The target is a UspA domain-containing protein from the Terrabacteria group.

Target sequence: MERTARHILVATDLSPSTGPLFAVASSLVRPGAEVIGLHVYTPEDYVAVQRETGMPIDQYLANIRAEMRFQADQAGIPPASIRFEIVEGWSVPEQILSAATRFGAALIVMATHGRTGLRRALMGSVAEEVLRRAGTPVLIAPTAALDALRTREGVHAA

Starting minibinder sequence: MSIEEFFEEFDELAEEYSGGYFFPLVIKAEYLEEVEEFLEELPKEYKDYEYFIFRTVQEDIAVIFIVMEDYEEFIEVLKEVVDAILELEE

Modelled complex:
């Protein structure tokens, strides 16, 4: 095929607000391309969970995959239309950029970090670094836009 | 403007346009003129959309907001814009 497949990478931190990102990516992806759900965790993310719960790494990774699948299912994406990648790394933005290249993504879709916690952040440091360095277009979905998708179309949060 | 200043204005715009759909699309600034021409030539039935363009001084990137009230039209326009950009890279 002369034309490179136009895979779409959805970078998610697993927050519930990122569920609609899968729906947007599914609407944009072309026949013959995939939606790729990506989660990057740091070694410290796993250590914190292991210390709290004793969870072995296999179960930790299975839980991450299950959460991404849950969000994709709530967005109406059939399991056969999406795949999931989980990557470990110290620099989340570097792993997103590397994954986009490695998996042949033509577009990165991600949230702006949104209204996490008690402090409103204009742009999360991960999103900011990805925007500065990406070789592909990046679609940024702020919390307000994701909320509008859920409210206006009669879509209910799961 | 800096990317931080851009996102401060973005939050204000998002509140003002909360009745519509908008997703910023970040692209290389070198594609901006061709994308803008594409947006101006979109089919007549999309003429009720708006777009805003910001170019950062430090990153050689541009941010395009496309704002529409109809979700299906929003996705169609966004898909066409993304395709146009990807064709420029080929």
């Amino acid at each position: 095929m002369e034309r490179t497949a136009r895979h779409i990478l959805v970078a998610t931190d697993l927050s519930p607000s990122t569920g609609p990102l899968f729906a947007v990516a599914s609407s944009l992806v072309r026949p013959g391309a995939e939606v790729i759900g990506l989660h990057v965790y740091t070694p410290e993310d796993y250590v914190a969970v292991q210390r709290e719960t004793g969870m072995p790494i296999d179960q930790y990774l299975a839980n991450i995959r299950a959460e991404m699948r849950f969000q994709a299912d709530q967005a109406g994406i059939p399991p056969a239309s999406i795949r999931f990648e989980i990557v470990e790394g110290w620099s989340v933005p570097e792993q997103i950029l590397s994954a986009a290249t490695r998996f042949g993504a033509a577009l990165i879709v991600m949230a702006t970090h949104g209204r996490t916690g008690l402090r409103r952040a204009l742009m999360g440091s991960v999103a900011e670094e990805v925007l500065r360095r990406a070789g592909t277009p990046v679609l940024i979905a702020p919390t307000a836009a994701l909320d509008a998708l859920r409210t206006r179309e009669g879509v209910h949060a799961a | 403007m800096s990317i931080e200043e851009f996102f401060e204005e973005f939050d204000e715009l998002a509140e003002e346009y909360s009745g519509g759909y908008f997703f910023p699309l970040v692209i290389k600034a070198e594609y901006l003129e061709e994308v803008e021409e594409f947006l101006e030539e979109l089919p007549k039935e999309y003429k009720d959309y708006e777009y805003f363009i910001f170019r950062t001084v430090q990153e050689d990137i541009a941010v395009i907001f496309i704002v529409m009230e109809d979700y299906e039209e929003f996705i169609e326009v966004l898909k066409e814009v993304v395709d146009a950009i990807l064709e420029l890279e080929e």

All structures and binding effects described here are computed estimates that experiments would have to confirm.

The first design makes the binder substitutions Pro24→Met and Ile61→Lys. Pro24 lies against target Ile140, backbone bonded to backbone, while Ile61 grazes target Leu131. The result is a better predicted binder and becomes the running best. Met24 keeps the Ile140 contacts, and Lys61 hydrogen-bonds to the backbone of target Ala134. That bond may help, as may a residue better suited to a strand than proline.

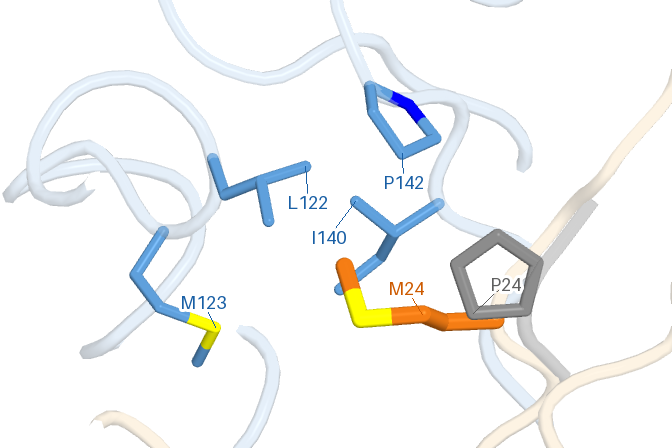
Pro24→Met near target Met123 and Ile140, with the old side chain gray, the new one orange and target residues blue. Here and below, any dashes link polar atoms that lie close in one sampled model; only those that persist from model to model count as bonds in the text.

Next come Ala14→Val, Met24→Ile, Lys61→Tyr and Lys79→His. Ala14 has no lasting contact, Met24 and Lys61 bond to the target's backbone, and Lys79 sits near the like-charged target Arg30. Predicted binding is far poorer. No reliable placement emerges, so the cause is uncertain, though tyrosine cannot reproduce lysine's flexible, charged tip.

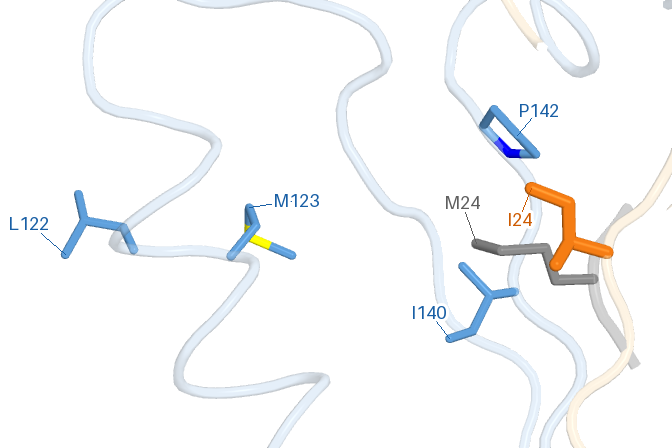
Met24→Ile near target Met123, Ile140 and Pro142.

Another design combines Asp11→Glu, Phe23→Lys, Leu25→Lys and Glu89→Ile. Asp11 touches target Arg119, Phe23 rests on target Val24, Leu139 and Ala141, Leu25 on Leu139, and Glu89 on target Pro137. It is a comparable predicted binder, and the running best stays. Of these positions only Ile89 holds a contact, still with Pro137. The binder sits differently, so this does not show that lysine suits the original hydrophobic site.

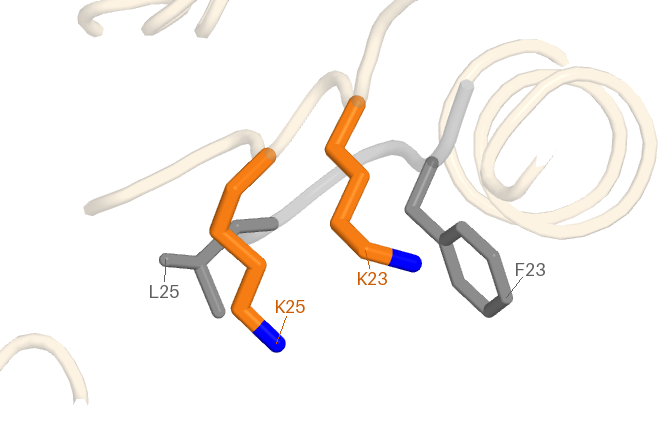
Phe23→Lys and Leu25→Lys, with the old binder laid onto the new pose and no target residue near enough to draw.

Phe23→Tyr and Glu89→Met alter the same contacts with target Val24, Leu139, Ala141 and Pro137. Predicted binding is essentially unchanged, and neither is kept. Both new residues retain the old partners, suggesting that the aromatic ring at 23 does the work and a hydroxyl adds little.

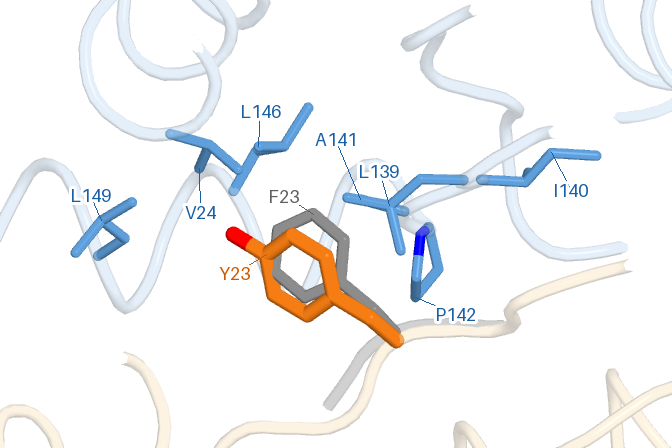
Phe23→Tyr beside target Val24, Leu139 and Ala141.

Ala14→Gly changes a residue without a steady partner, and Leu86→Lys one that lies against target Arg6, Ala106 and Pro137. This is neither a better nor a poorer predicted binder, so it is set aside. Lys86 loses Pro137 but keeps the others, probably through its long hydrocarbon stem. New contacts elsewhere, including binder Tyr71 with target Ser27, may compensate.

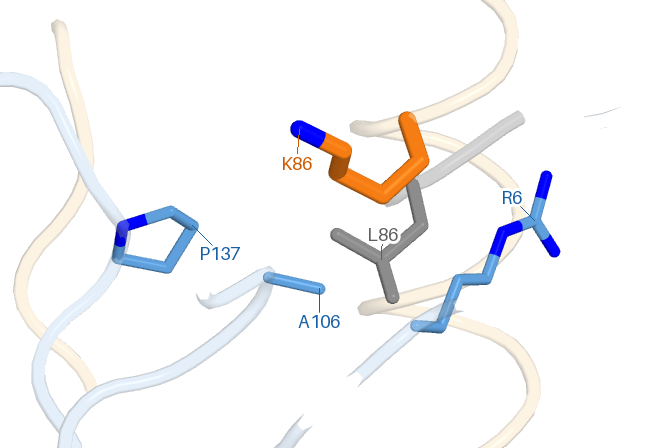
Leu86→Lys among target Arg6, Ala106 and Pro137.

In the binder's first helix, Ile3→Gln replaces a residue touching target Arg132, and Phe7→Asp one currently lacking a stable contact. The prediction hardly moves, and the running best stands. Gln3 only brushes target Glu128, Asp7 finds no partner, and binder Glu59 loses its salt bridge to Arg132. This edge of the interface seems tolerant.

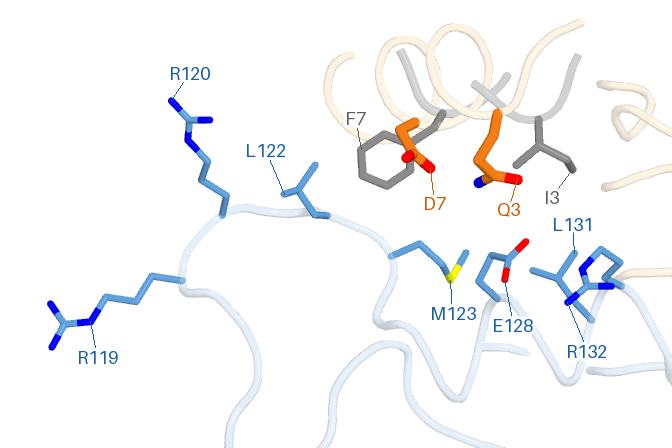
Phe7→Asp and Ile3→Gln near target Met123, Glu128, Leu131 and Arg132.

The next substitutions are Gly20→His, Val26→Ala and Glu59→Tyr. Gly20 skims target Ala148, Val26 touches target Leu131 and pairs with the backbone of Val138, and Glu59 forms a salt bridge with target Arg132. Together they give a better predicted binder, the new running best. His20 and Ala26 preserve the old contacts, while Tyr59 lies against Arg132 and hydrogen-bonds to target Glu128. Tyrosine may suit this mixed-charge patch, or alanine may ease the strand's fit, but the effects cannot be separated.

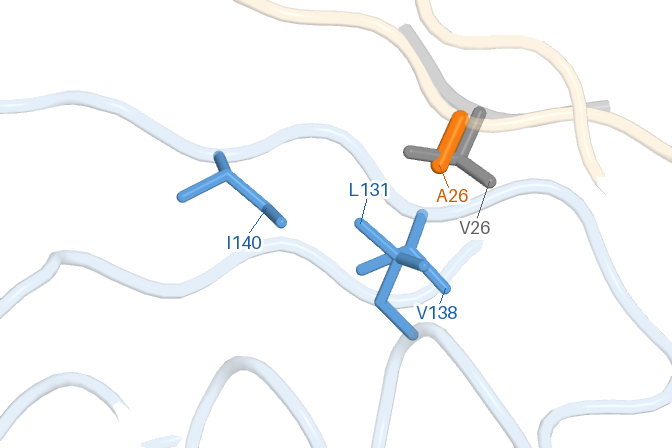
Val26→Ala beside target Leu131, Val138 and Ile140.

Leu25→Glu, Leu86→Glu and Glu87→His follow. Leu25 covers target Leu139, Leu86 meets target Arg6, Ala106 and Pro137, and Glu87 pairs with the charge of Arg6. A much poorer predicted binder results, with no dependable docking position. Placing carboxylates against nonpolar surface is a plausible cause, and the lost salt bridge may contribute.

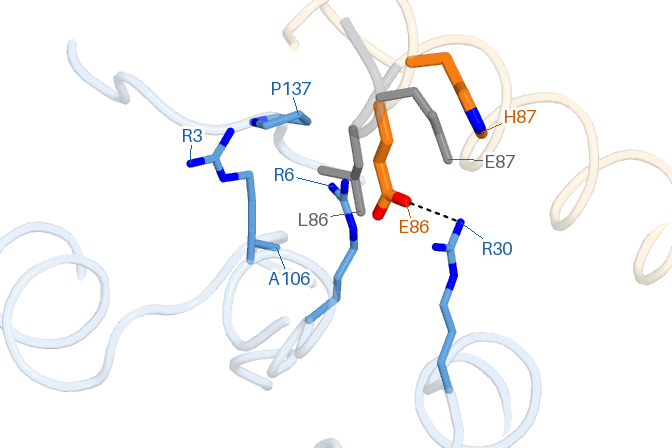
Leu86→Glu and Glu87→His near target Arg6, Ala106 and Pro137.

A further design carries Glu4→Met, Leu78→Ile and Lys79→Arg. Glu4 is near the like-charged target Glu128, Leu78 touches target Leu28 and Leu139, and Lys79 grazes target Ser27 and Leu28. Predicted binding stays level, so none is retained. Met4 rests on Glu128, Ile78 keeps both partners, and Arg79 bonds to the Ser27 backbone but approaches the positive target Arg30. Gains and losses may cancel.

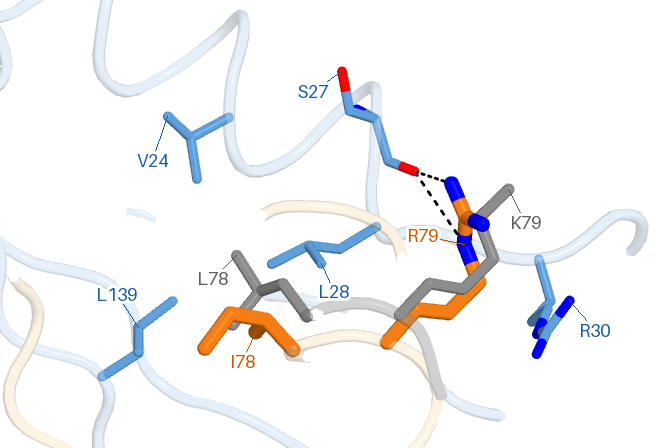
Leu78→Ile and Lys79→Arg near target Ser27, Leu28, Arg30 and Leu139.

Glu4→Arg, Phe7→Leu, Glu72→Lys and Glu89→Met are then tried together. Glu4 is still near target Glu128, Phe7 lightly touches target Thr112 and Leu131, Glu72 has no steady partner, and Glu89 skims target Gly135 and Pro137. This better predicted binder takes over as the running best. Leu7 settles on target Met123 and Met89 on Pro137, while Arg4 and Lys72 make no lasting contact. Closer hydrophobic packing and less repulsion may both help, although Met89 brought no gain alongside Tyr23. Tyr59 loses its bond to Glu128, which suggests that bond is dispensable.

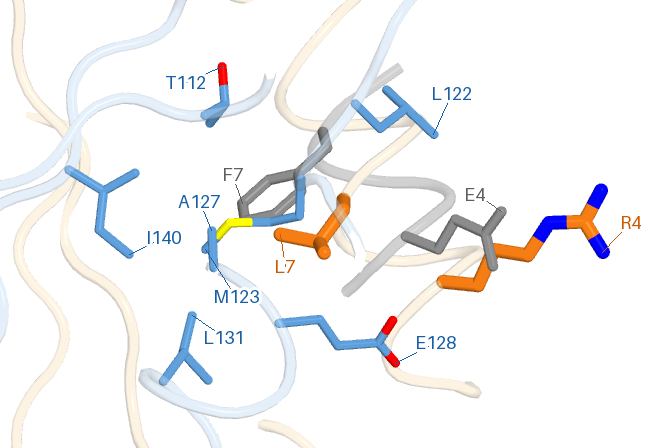
Phe7→Leu and Glu4→Arg near target Met123, Glu128 and Leu131.

The next design makes Asp11→Met, Ala26→Ile, Lys61→Phe and Tyr71→Asp. Asp11 brushes target Arg120, Ala26 touches target Leu131 and pairs with Val138, Lys61 bonds to the backbones of Leu131 and Ala134, and Tyr71 lies on target Leu149 and Arg152. It is a far poorer predicted binder. The binder shifts: Met11 reaches target Thr112 and Met123, Ile26 moves to target Ala127, and Asp71 gains a salt bridge with Arg152 but leaves Leu149. Phe61 touches Leu131 but has no side-chain hydrogen-bond donor. Both designs with an aromatic residue at 61 fare badly, hinting that lysine matters, though neither isolates it.

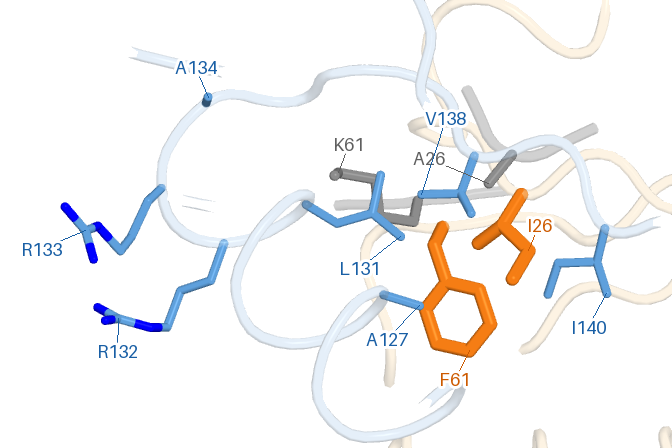
Ala26→Ile and Lys61→Phe near target Ala127, Leu131, Ala134 and Val138.

Phe23→Leu, Leu78→Ile and Ile85→Lys come next. Phe23 now spans target Val24, Leu139, Ala141 and Leu149, Leu78 touches Leu139, and Ile85 grazes target Pro137. Predicted binding weakens. Ile78 adds target Leu28 and Lys85 rests on Pro137, but Leu23 falls short of Leu149. Since Ile78 was tolerated earlier, the smaller side chain at 23 or the new charge at 85 is the likelier cause.

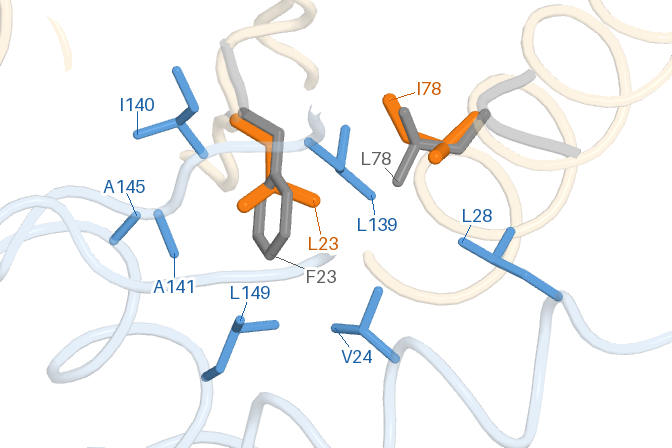
Phe23→Leu and Leu78→Ile among target Val24, Leu28, Leu139 and Leu149.

With Phe10→Asn, Tyr21→Leu and Leu86→Ile, the old residues differ in their roles: Phe10 has no steady partner, Tyr21 lies along target Ala148, Leu149 and Arg152, and Leu86 meets target Arg6, Ala106 and Pro137. The design is a poorer predicted binder. Asn10 remains unengaged, Leu21 loses Arg152, and Ile86 loses Pro137. Binder Tyr71 also leaves Arg152, so losing aromatic packing on that arginine may be the cost.

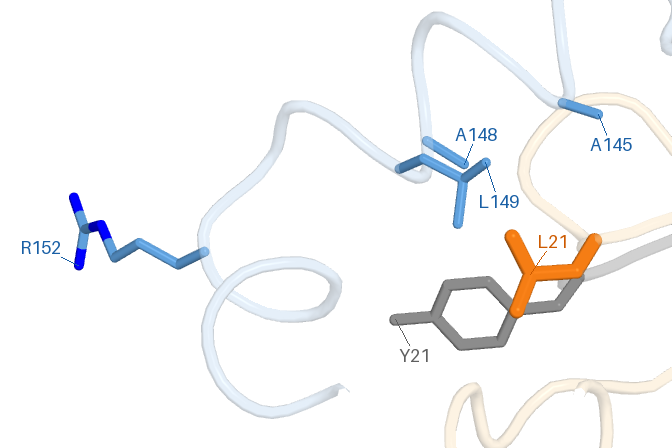
Tyr21→Leu beside target Ala148, Leu149 and Arg152.

Arg4→Leu, Met24→Ser and Leu86→Gln replace an unengaged arginine, a methionine resting on target Met123 and Ile140, and the leucine beside target Arg6, Ala106 and Pro137. Again the predicted binder is poorer. Leu4 grazes target Glu128, and Gln86 loses Pro137, as the tolerated lysine did. Ser24 keeps the backbone pairing and adds a hydrogen bond to Ile140, but this probably cannot repay the lost hydrophobic packing.

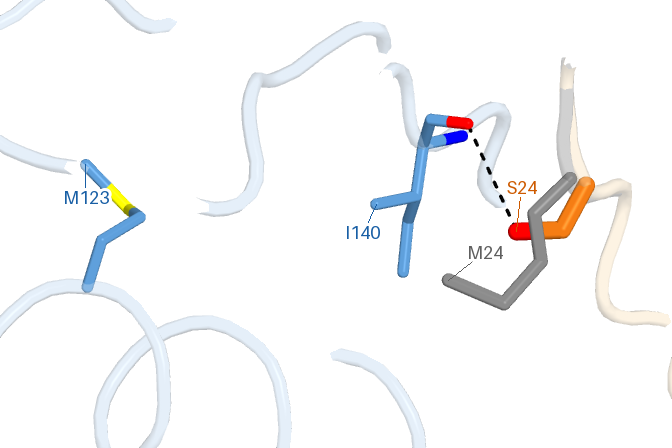
Met24→Ser beside target Met123 and Ile140.

Leu7→Ile, Ala14→Phe, Leu78→Glu and Leu86→Asp alter residues touching, respectively, target Met123, Pro142 (faintly), Leu139, and the Arg6, Ala106 and Pro137 patch. Predicted binding falls sharply, and no trustworthy arrangement is found. Acids replacing leucines on nonpolar surface are again suspects, though the bulk of Phe14 could also interfere.

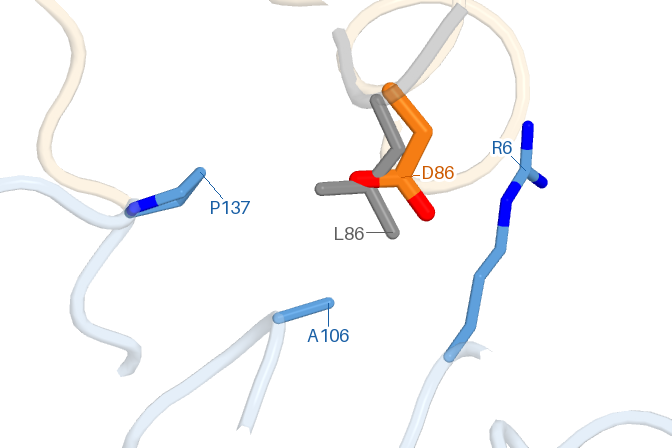
Leu86→Asp near target Arg6, Ala106 and Pro137, with the variant laid onto the earlier design's pose.

The best design overall carries Glu4→Arg, Phe7→Leu, Gly20→His, Pro24→Met, Val26→Ala, Glu59→Tyr, Ile61→Lys, Glu72→Lys and Glu89→Met. It is a far better predicted binder than the start, with a confidently modelled interface.

Final sequence: MSIREFLEEFDELAEEYSGHYFFMLAIKAEYLEEVEEFLEELPKEYKDYEYFIFRTVQYDKAVIFIVMEDYKEFIEVLKEVVDAILELME

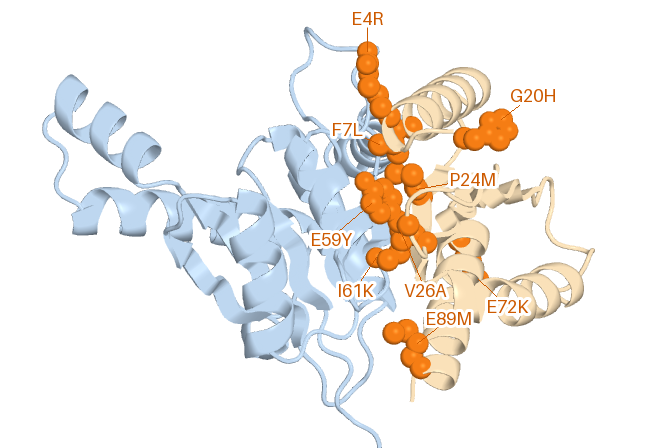
The final complex, with the target pale blue, the binder pale orange and side chains that differ from the start as orange spheres.

The predictions favor a binder strand whose positions 24 and 26 pair with the backbones of target Ile140 and Val138. Along it, they favor aromatic side chains at 21 and 23 reaching target Leu149, Phe22 on target Pro142, Ala144 and Ala145, methionine at 24, leucine at 25 and a small residue at 26. Around the strand, binder Leu7, Leu78, Leu86 and Met89 cover nonpolar target surface, Tyr59 and Tyr71 lie against target arginines, and Lys61 bonds to the target's backbone. Acids suit the rim, where binder Asp83 and Glu90 meet target Arg6.

The predictions argue against acids at 25, 78 and 86, aromatics at 61, and smaller side chains at 21, 23 and 24. Because the substitutions were made in groups, these preferences remain inferences.